Scientist: A phenylalanine on a target loop, the second of an adjacent pair, sits between two helices of our starting minibinder. The target is a CHAP domain-containing protein from Pseudomonadota.

Target: MEFVDPLGLKSCSERIVDAANELNDNPLYSYVSAYGFGDHTNKCNLFVSDVLKKADIQPPERERKLVFFGGGPITAGTWADTTKEIPGFDIVTQPKPGDIVAISHEYADATGHVAIVSDIANDSGETIGAGGNGSHTTNWPWDKELSPKGTPVYRRCKEE

Starting binder: MRTREELFEILEAELRVLLGEDSSDEFWRVVDRLARRLHRGEISVDEFLDLMRAELRRERGGKIDPDLDQDLQRGVRRYAAAVRAAA

This is the structural model for those sequences.
Amino acid sequence: MEFVDPLGLKSCSERIVDAANELNDNPLYSYVSAYGFGDHTNKCNLFVSDVLKKADIQPPERERKLVFFGGGPITAGTWADTTKEIPGFDIVTQPKPGDIVAISHEYADATGHVAIVSDIANDSGETIGAGGNGSHTTNWPWDKELSPKGTPVYRRCKEE
Amino acid sequence: MRTREELFEILEAELRVLLGEDSSDEFWRVVDRLARRLHRGEISVDEFLDLMRAELRRERGGKIDPDLDQDLQRGVRRYAAAVRAAA
């Protein structure tokens, strides 16, 4: 049975890391999974949206003006776009666990990549995000062989 | 409550909004035909999306905007879910 924190003292960043760990290693977020956006879809932004929901944070969503089209999780490209404000989040320059990290990059089925910073070391770090085989821990964007071209943007949840 | 026919009319209208006025008459003839086949149950959602992506690539120089592709997939799946709920 999970212990309920009676004082509500977990920071939003701590809740994000905990939620990311709970949703880690999950094939629901794989490219071939039918979950969410359907099979053969990139699910990196869906994973981040689900992490935020589990962390009791309203995930940012695209505007929906039509009955069927629009809405849903904002894209990796939006997370990476420093010209866009995202309610509930600030752009930061020094990453910490719980931050959302994104890079804008044109892929066949995505506008970039987005993940959760889970750990930070001296010159490296770890993220949890959705890859081709599901959610997993990796050294992106610090691993030069895995990092796409582009400058990472980090965003941190705001406390009340 | 929307009927199955009302849902299809909304889908047709919204595809025009989503895919824009820059598309050729030939493109729209194909899209309209694919949408009718989906409505009649002659092709599945997955088949419709595959054919739509192929047609979009032909119309748009071999590329599809990833945001448009994601929006198309989610919207068509929402349409299909609404049709199932109306049955």
């Amino acid at each position: 049975m999970e212990f309920v924190d009676p004082l509500g003292l977990k920071s939003c960043s701590e809740r994000i890391v905990d939620a990311a760990n709970e949703l880690n290693d999950n094939p629901l977020y794989s490219y071939v999974s039918a979950y969410g956006f359907g099979d053969h879809t990139n699910k990196c932004n869906l994973f981040v949206s689900d992490v935020l929901k589990k962390a009791d944070i309203q995930p940012p969503e695209r505007e929906r003006k039509l009955v069927f089209f629009g809405g849903g999780p904002i894209t990796a490209g939006t997370w990476a776009d420093t010209t866009k404000e995202i309610p509930g989040f600030d752009i930061v320059t020094q990453p910490k666990p719980g931050d959302i990290v994104a890079i804008s990059h044109e892929y066949a089925d995505a506008t970039g990549h987005v993940a959760i910073v889970s750990d930070i070391a001296n010159d490296s770090g770890e993220t949890i995000g959705a890859g081709g085989n599901g959610s997993h821990t990796t050294n992106w964007p610090w691993d030069k062989e895995l990092s796409p071209k582009g400058t990472p943007v980090y965003r941190r949840c705001k406390e009340e | 409550m929307r009927t199955r026919e009302e849902l299809f009319e909304i889908l047709e209208a919204e595809l025009r909004v989503l895919l824009g006025e820059d598309s050729s008459d030939e493109f729209w003839r194909v899209v309209d035909r694919l949408a009718r086949r989906l409505h009649r149950g002659e092709i599945s959602v997955d088949e419709f999306l595959d054919l739509m992506r192929a047609e979009l690539r032909r119309e748009r120089g071999g590329k599809i905007d990833p945001d448009l592709d994601q929006d198309l997939q989610r919207g068509v799946r929402r349409y299909a879910a609404a049709v199932r709920a109306a049955a």

Colleague: That is the target's F69, which binder helices 1 and 4 both touch. All structures and binding effects here come from prediction, without any measurement.

Scientist: Each round edits the parent sequence, the best binder so far. First is L15P+Q70L+V76E. L15 in helix 1 and V76 in helix 4 contact target F69, while Q70 in helix 4 touches target F37 and hydrogen-bonds to N45. Improvement or regression?

Colleague: A predicted regression, with no reliable docking position. Proline may disrupt the helix, leucine gives up a hydrogen bond, and glutamate puts charge beside a ring, but their effects can't be separated.

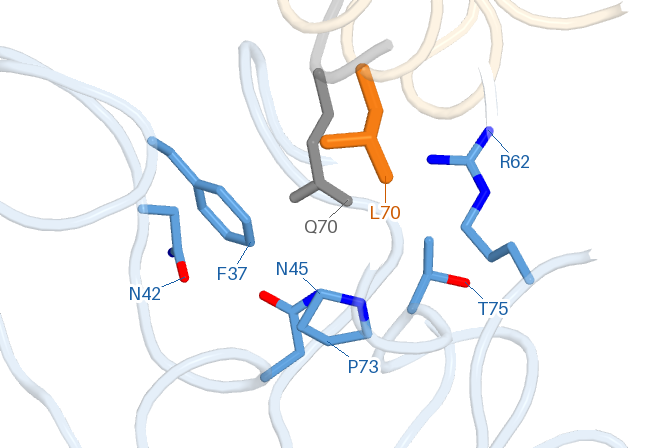
Q70L is overlaid on the earlier pose near target F37, N45 and R62, with the old side chain gray, the new one orange and target residues blue. Here and below, any dashes link polar atoms that lie close in one sampled model; the text goes by what most predictions agree on, which may be fewer bonds.

Scientist: Next is E14P. In helix 1, E14 lies against target L66, V67 and F69 and hydrogen-bonds to the backbone of V67 and F68. Any binding penalty?

Colleague: Yes, a predicted penalty, and the placement becomes uncertain. Proline cannot make those bonds and probably distorts the helix too.

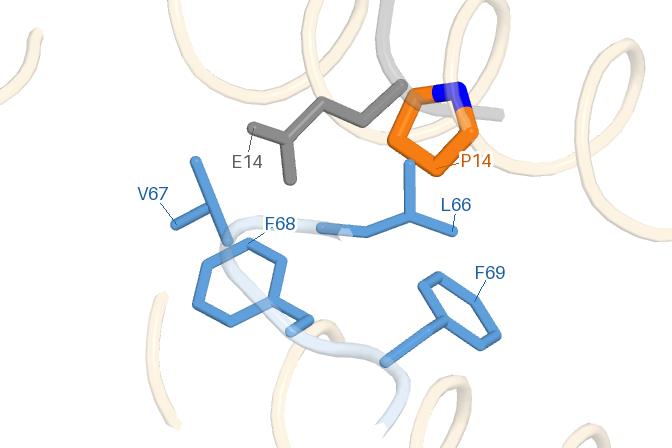
E14P is shown with target L66, V67, F68 and F69.

Scientist: R74 in helix 4 touches target F37, bonds to the G71 backbone and sits near positively charged R62. Should R74M be considered a gain-of-binding variant?

Colleague: Yes, the predicted gain is large, and it becomes the parent sequence. M74 rests against target F37 and G72, and binder Q73 now reaches target T41. Methionine likely relieves charge repulsion while giving the aromatic ring a nonpolar partner.

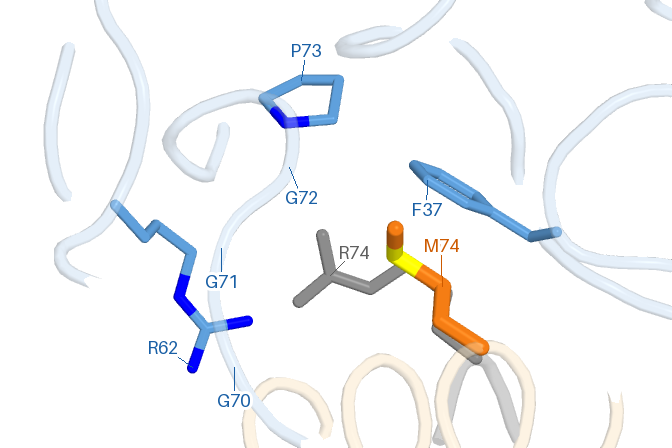
R74M is shown with target F37, R62, G71 and G72.

Scientist: L18 in helix 1 leans on target F69. Is L18F an improvement or a regression?

Colleague: A regression in predicted binding. F18 still meets that ring, but binder Q70, Q73 and M74 lose contacts. The bulkier side chain may nudge helix 4 out of place.

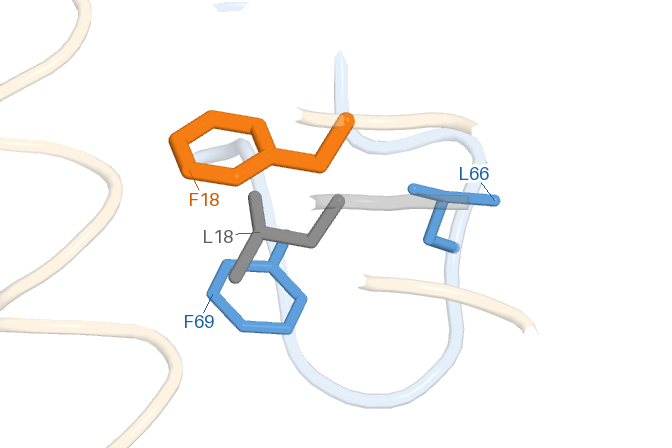
L18F is shown with target L66 and F69.

Scientist: Q73 in helix 4 rests on target T41. Any penalty from Q73D?

Colleague: Yes, a large one in the prediction. D73 loses that contact and only grazes target F37. Its negative charge may be unwelcome beside the loop carrying target D39.

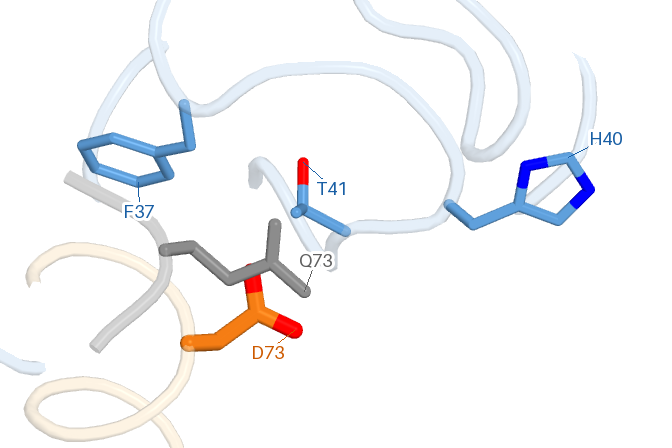
Q73D is shown with target F37, H40 and T41.

Scientist: Now I64L+D71T+R78K. I64, in a loop, brushes target A108. In helix 4, D71 forms a salt bridge with target R62, while R78 touches target R64 and F68 and bonds to the backbone of F68 and G70. Does this gain binding?

Colleague: Yes, it is predicted to gain greatly, and all three edits enter the parent sequence. L64 has no stable contact. T71 hydrogen-bonds to target R62 and touches F69. K78 keeps the F68 packing and G70 bond without sitting close to target R64. Better ring coverage and less repulsion could both help, but no edit earns individual credit.

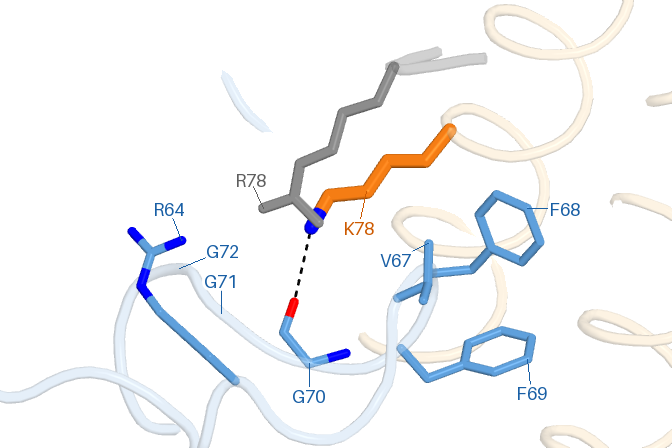
R78K is shown with target R64, F68 and G70.

Scientist: Then L7F+L15M+Q70E. L7 in helix 1 touches target F68, and L15 touches F69. Q70 meets target F37 and bonds to N45, R62 and the N42 backbone. Improvement or regression?

Colleague: A large predicted regression. F7 and M15 keep their partners, but the binder shifts, and E70 bonds to the backbone of target A76 and G77 instead. Losing glutamine's hydrogen-bond donor might be responsible, though the other edits could contribute.

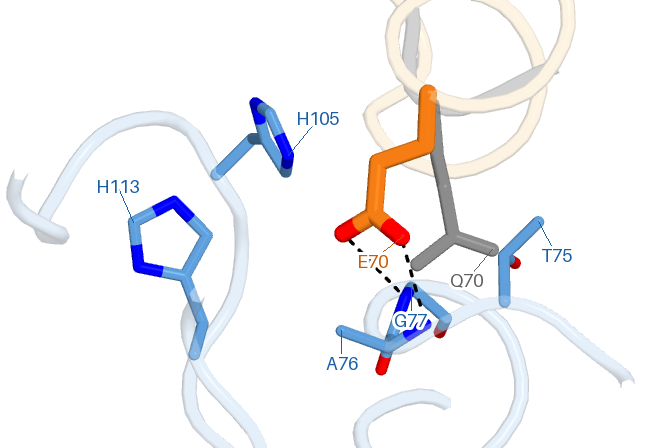
Q70E is shown near target T75, A76 and G77, with the old binder overlaid on the new pose.

Scientist: L72 in helix 4 also contacts target F69. Any penalty from L72W?

Colleague: Yes, the computed penalty is large. W72 still touches the ring, but binder M74 no longer does, and binder D67 and Q73 lose contacts too. Tryptophan probably crowds this space.

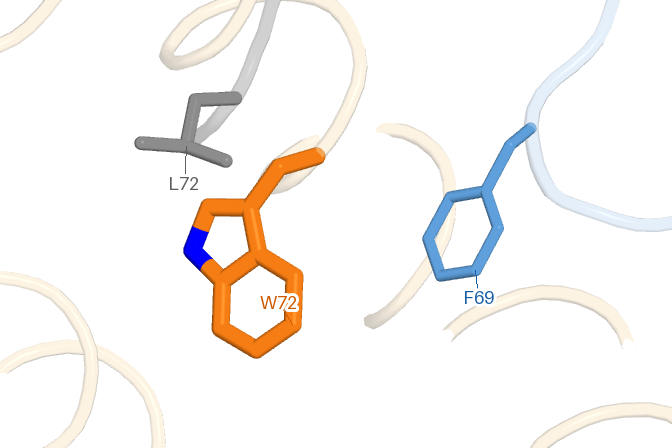
L72W is shown with target F69.

Scientist: M74 now nestles against target F37, R62 and F69. Is M74Q a gain-of-binding variant?

Colleague: No, it is expected to lose a lot of binding. Q74 keeps F37 and bonds to target R62, but leaves F69, and binder Q70 loses its own R62 bond. Since glutamine is also uncharged, methionine's advantage seems to involve nonpolar packing.

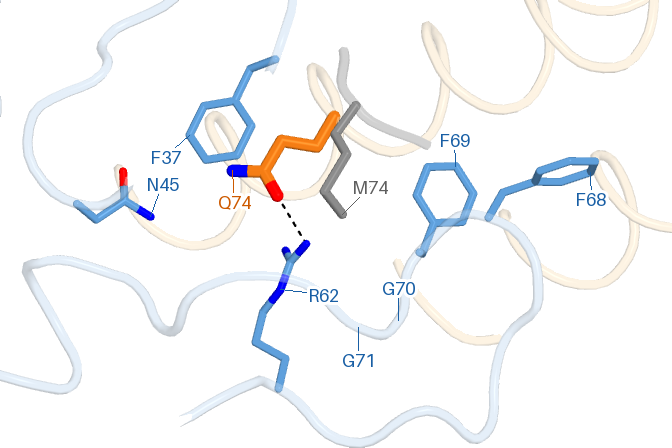
M74Q is shown with target F37, R62 and F69.

Scientist: E14 retains its packing and now bonds to the backbone of target V67, F68 and F69. Is E14I an improvement or a regression?

Colleague: A large predicted regression, leaving no trustworthy pose. Isoleucine offers nonpolar surface but cannot accept hydrogen bonds, which suggests that glutamate's carboxylate anchors this loop.

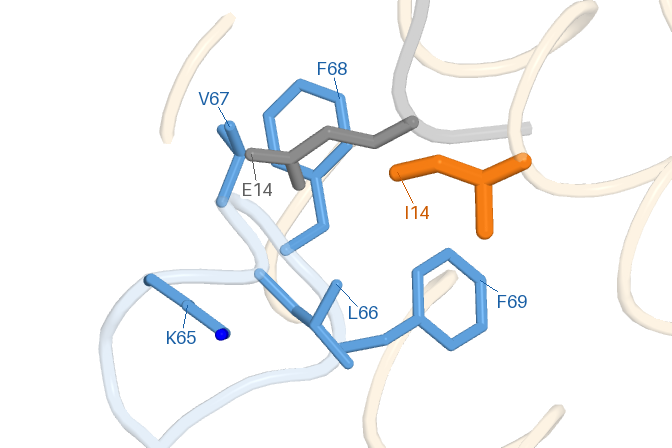
E14I is shown with target L66, V67, F68 and F69.

Scientist: Consider L7M+Q70R+Y79F. L7 and helix 4's Y79 touch target F68, and Q70 has its polar network with target N42, N45 and R62. Any penalty?

Colleague: Yes, a heavy predicted penalty. M7 and F79 stay on F68. R70 touches target F37 and T41 and bonds to the D109 backbone, abandoning the network. Every variant that replaces Q70 fares worse, which points to its value, but each carries other edits.

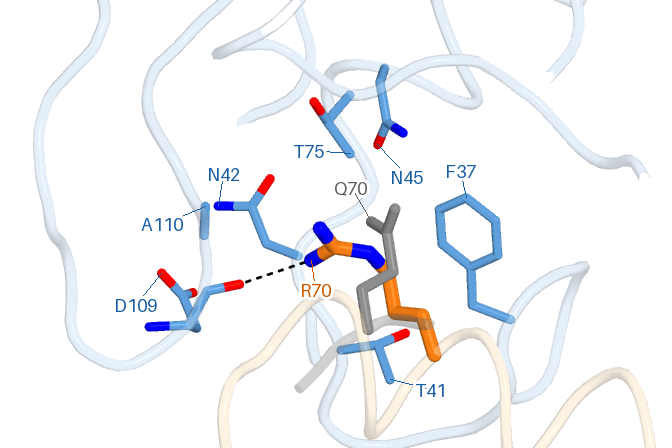
Q70R is shown with target F37, T41, N45 and D109.

Scientist: E14D shortens the side chain that holds the backbone of target V67 through F69. Does it gain binding?

Colleague: No, modelled binding falls sharply. D14 keeps the packing and the bonds to V67 and F68, but misses the F69 backbone. Binder Q70 and T71 also lose their bonds to target R62. Glutamate's reach may set the spacing for both helices.

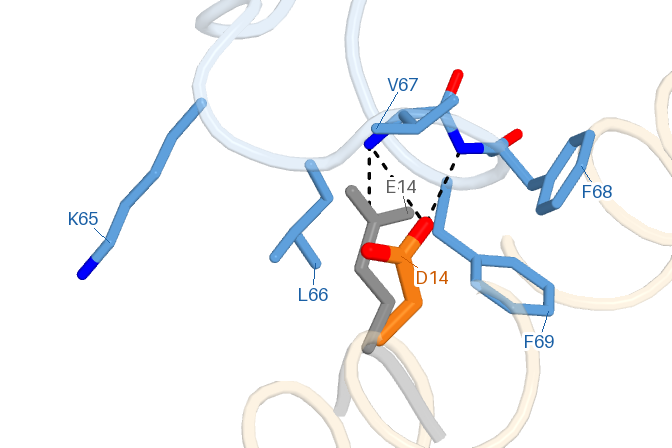
E14D is shown with target L66, V67, F68 and F69.

Scientist: What about L15I, where the leucine meets target F69? Improvement or regression?

Colleague: Neither; it is predicted to perform on par, so the parent sequence stays. I15 touches the same ring, and a similarly sized nonpolar side chain seems sufficient.

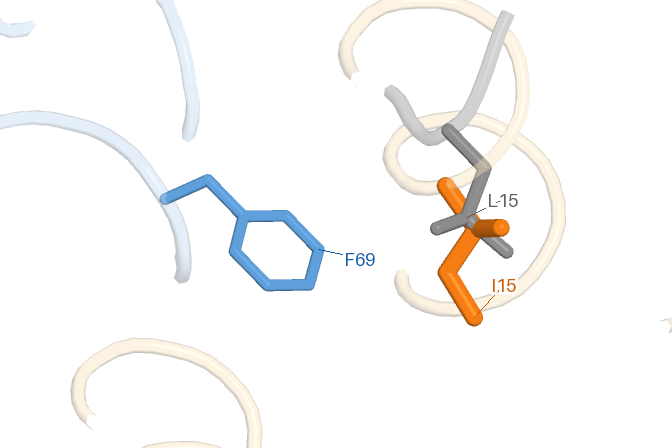
L15I is shown with target F69.

Scientist: Q73 still rests on target T41. Any penalty from Q73S?

Colleague: None; it's a predicted bonus, and it joins the parent sequence. S73 hydrogen-bonds to the target F37 backbone, and binder R77 gains contact with target G38. A small, uncharged residue may let the helix settle against this loop.

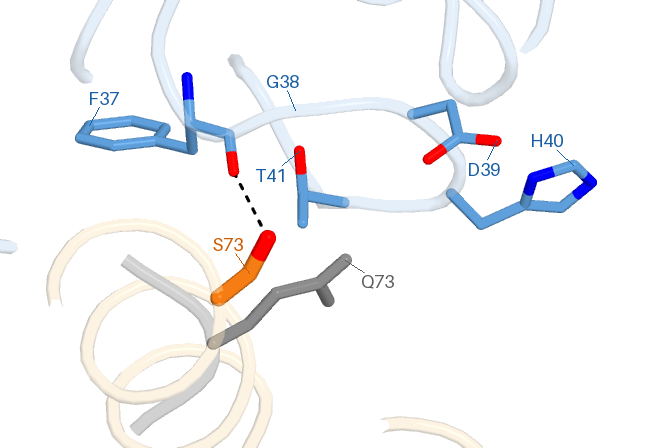
Q73S is shown with target F37, G38 and T41.

Scientist: R53 in helix 3 only skims target D39, H40 and T41. Is R53K a gain-of-binding variant?

Colleague: No, the predicted effect is neutral, so R53 stays. K53 makes no lasting contact, and a swap that preserves charge at the rim probably matters little.

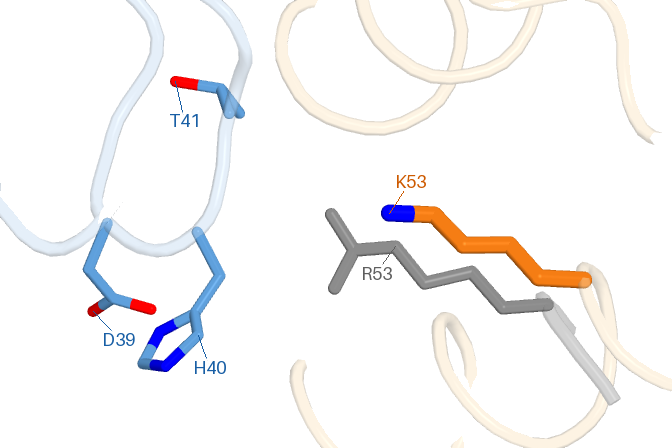
R53K is shown with target D39, H40 and T41.

Scientist: L7D puts a charge where leucine touches target F68. Improvement or regression?

Colleague: Neither; predicted binding is about level, and L7 stays. D7 still touches the ring, and binder A82 gains contact with it. This position may be exposed enough to tolerate charge.

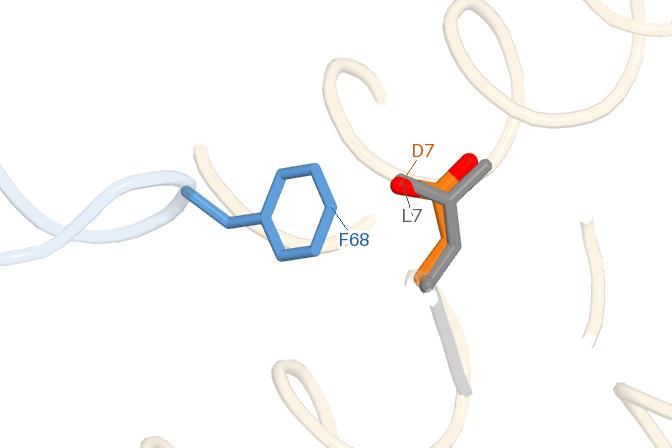
L7D is shown with target F68.

Scientist: D67 in helix 4 touches target T75 and bonds to the G77 backbone. Any penalty from D67V?

Colleague: Yes, a large predicted one. V67 in the binder keeps T75 and bonds to target R62 through its backbone, but the G77 bond disappears, as does the salt bridge from binder R77 to target D39. Aspartate likely positions helix 4 through a bond that valine's side chain cannot make.

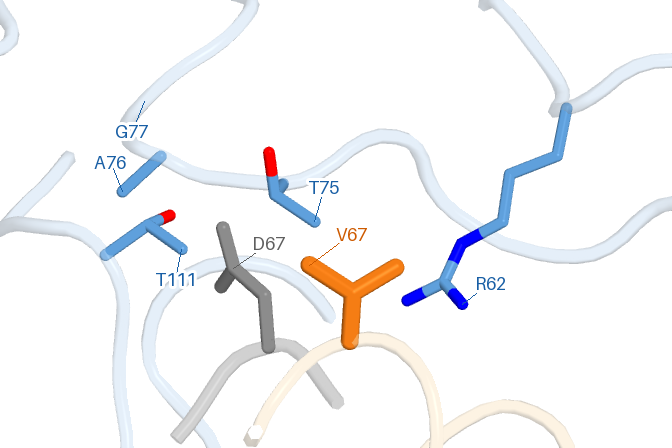
D67V is shown with target R62, T75 and G77.

Scientist: S73 bonds to the target F37 backbone. Does S73A gain binding?

Colleague: No, predicted binding is essentially unchanged, and S73 stays. A73 only brushes target F37 and T41, while binder R77 bonds to the backbone of F37 and D39. Small size therefore seems more important than serine's hydroxyl.

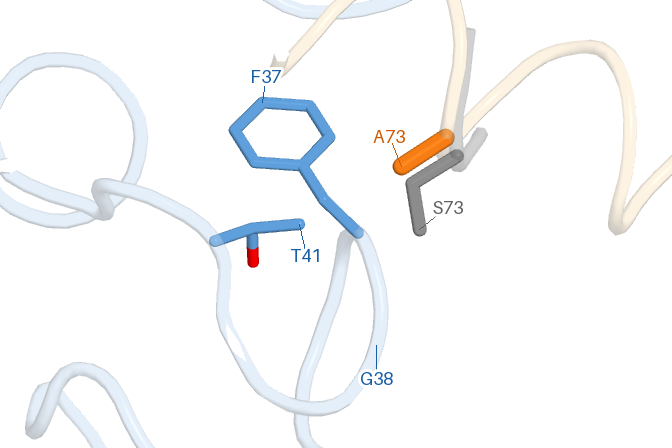
S73A is shown with target F37, G38 and T41.

Scientist: Which design comes out best overall?

Colleague: The one carrying I64L+D71T+Q73S+R74M+R78K. It is predicted to bind far better than the start, with a confidently modelled interface.

Final binder: MRTREELFEILEAELRVLLGEDSSDEFWRVVDRLARRLHRGEISVDEFLDLMRAELRRERGGKLDPDLDQTLSMGVRKYAAAVRAAA

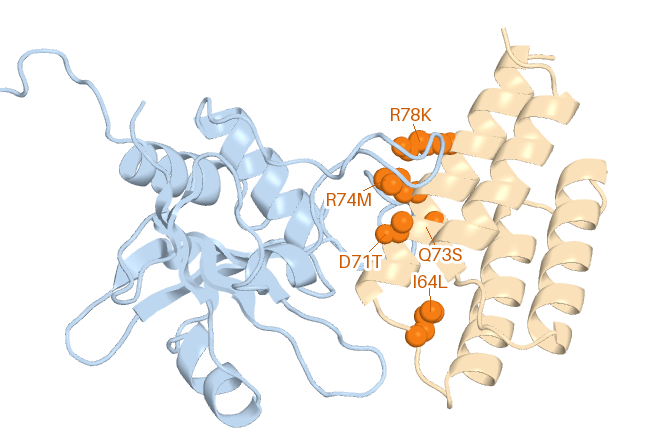
The final complex shows the target in pale blue, the binder in pale orange and side chains that differ from the start as orange spheres.

Scientist: So what does this target want from a binder?

Colleague: The predictions favor a close fit around target F68 and F69. Binder L11, L15, L18, L72 and V76 surround F69 with medium-sized nonpolar side chains, while M74 bridges it to target F37. Binder I10, K78 and Y79 help cover F68.

They also favor precisely placed polar groups: glutamate at binder position 14 for the loop backbone, aspartate at 67 for target G77, and probably glutamine at 70 for target N42, N45 and R62. T71 and K78 are supported only jointly with L64. Binder position 73 does best small and uncharged, whereas 7 and 53 tolerate the swaps tried.

They disfavor proline in helix 1, bulky aromatics at binder positions 18 and 72, aspartate at 73, arginine or glutamine at 74, and shortening E14 or removing its carboxylate.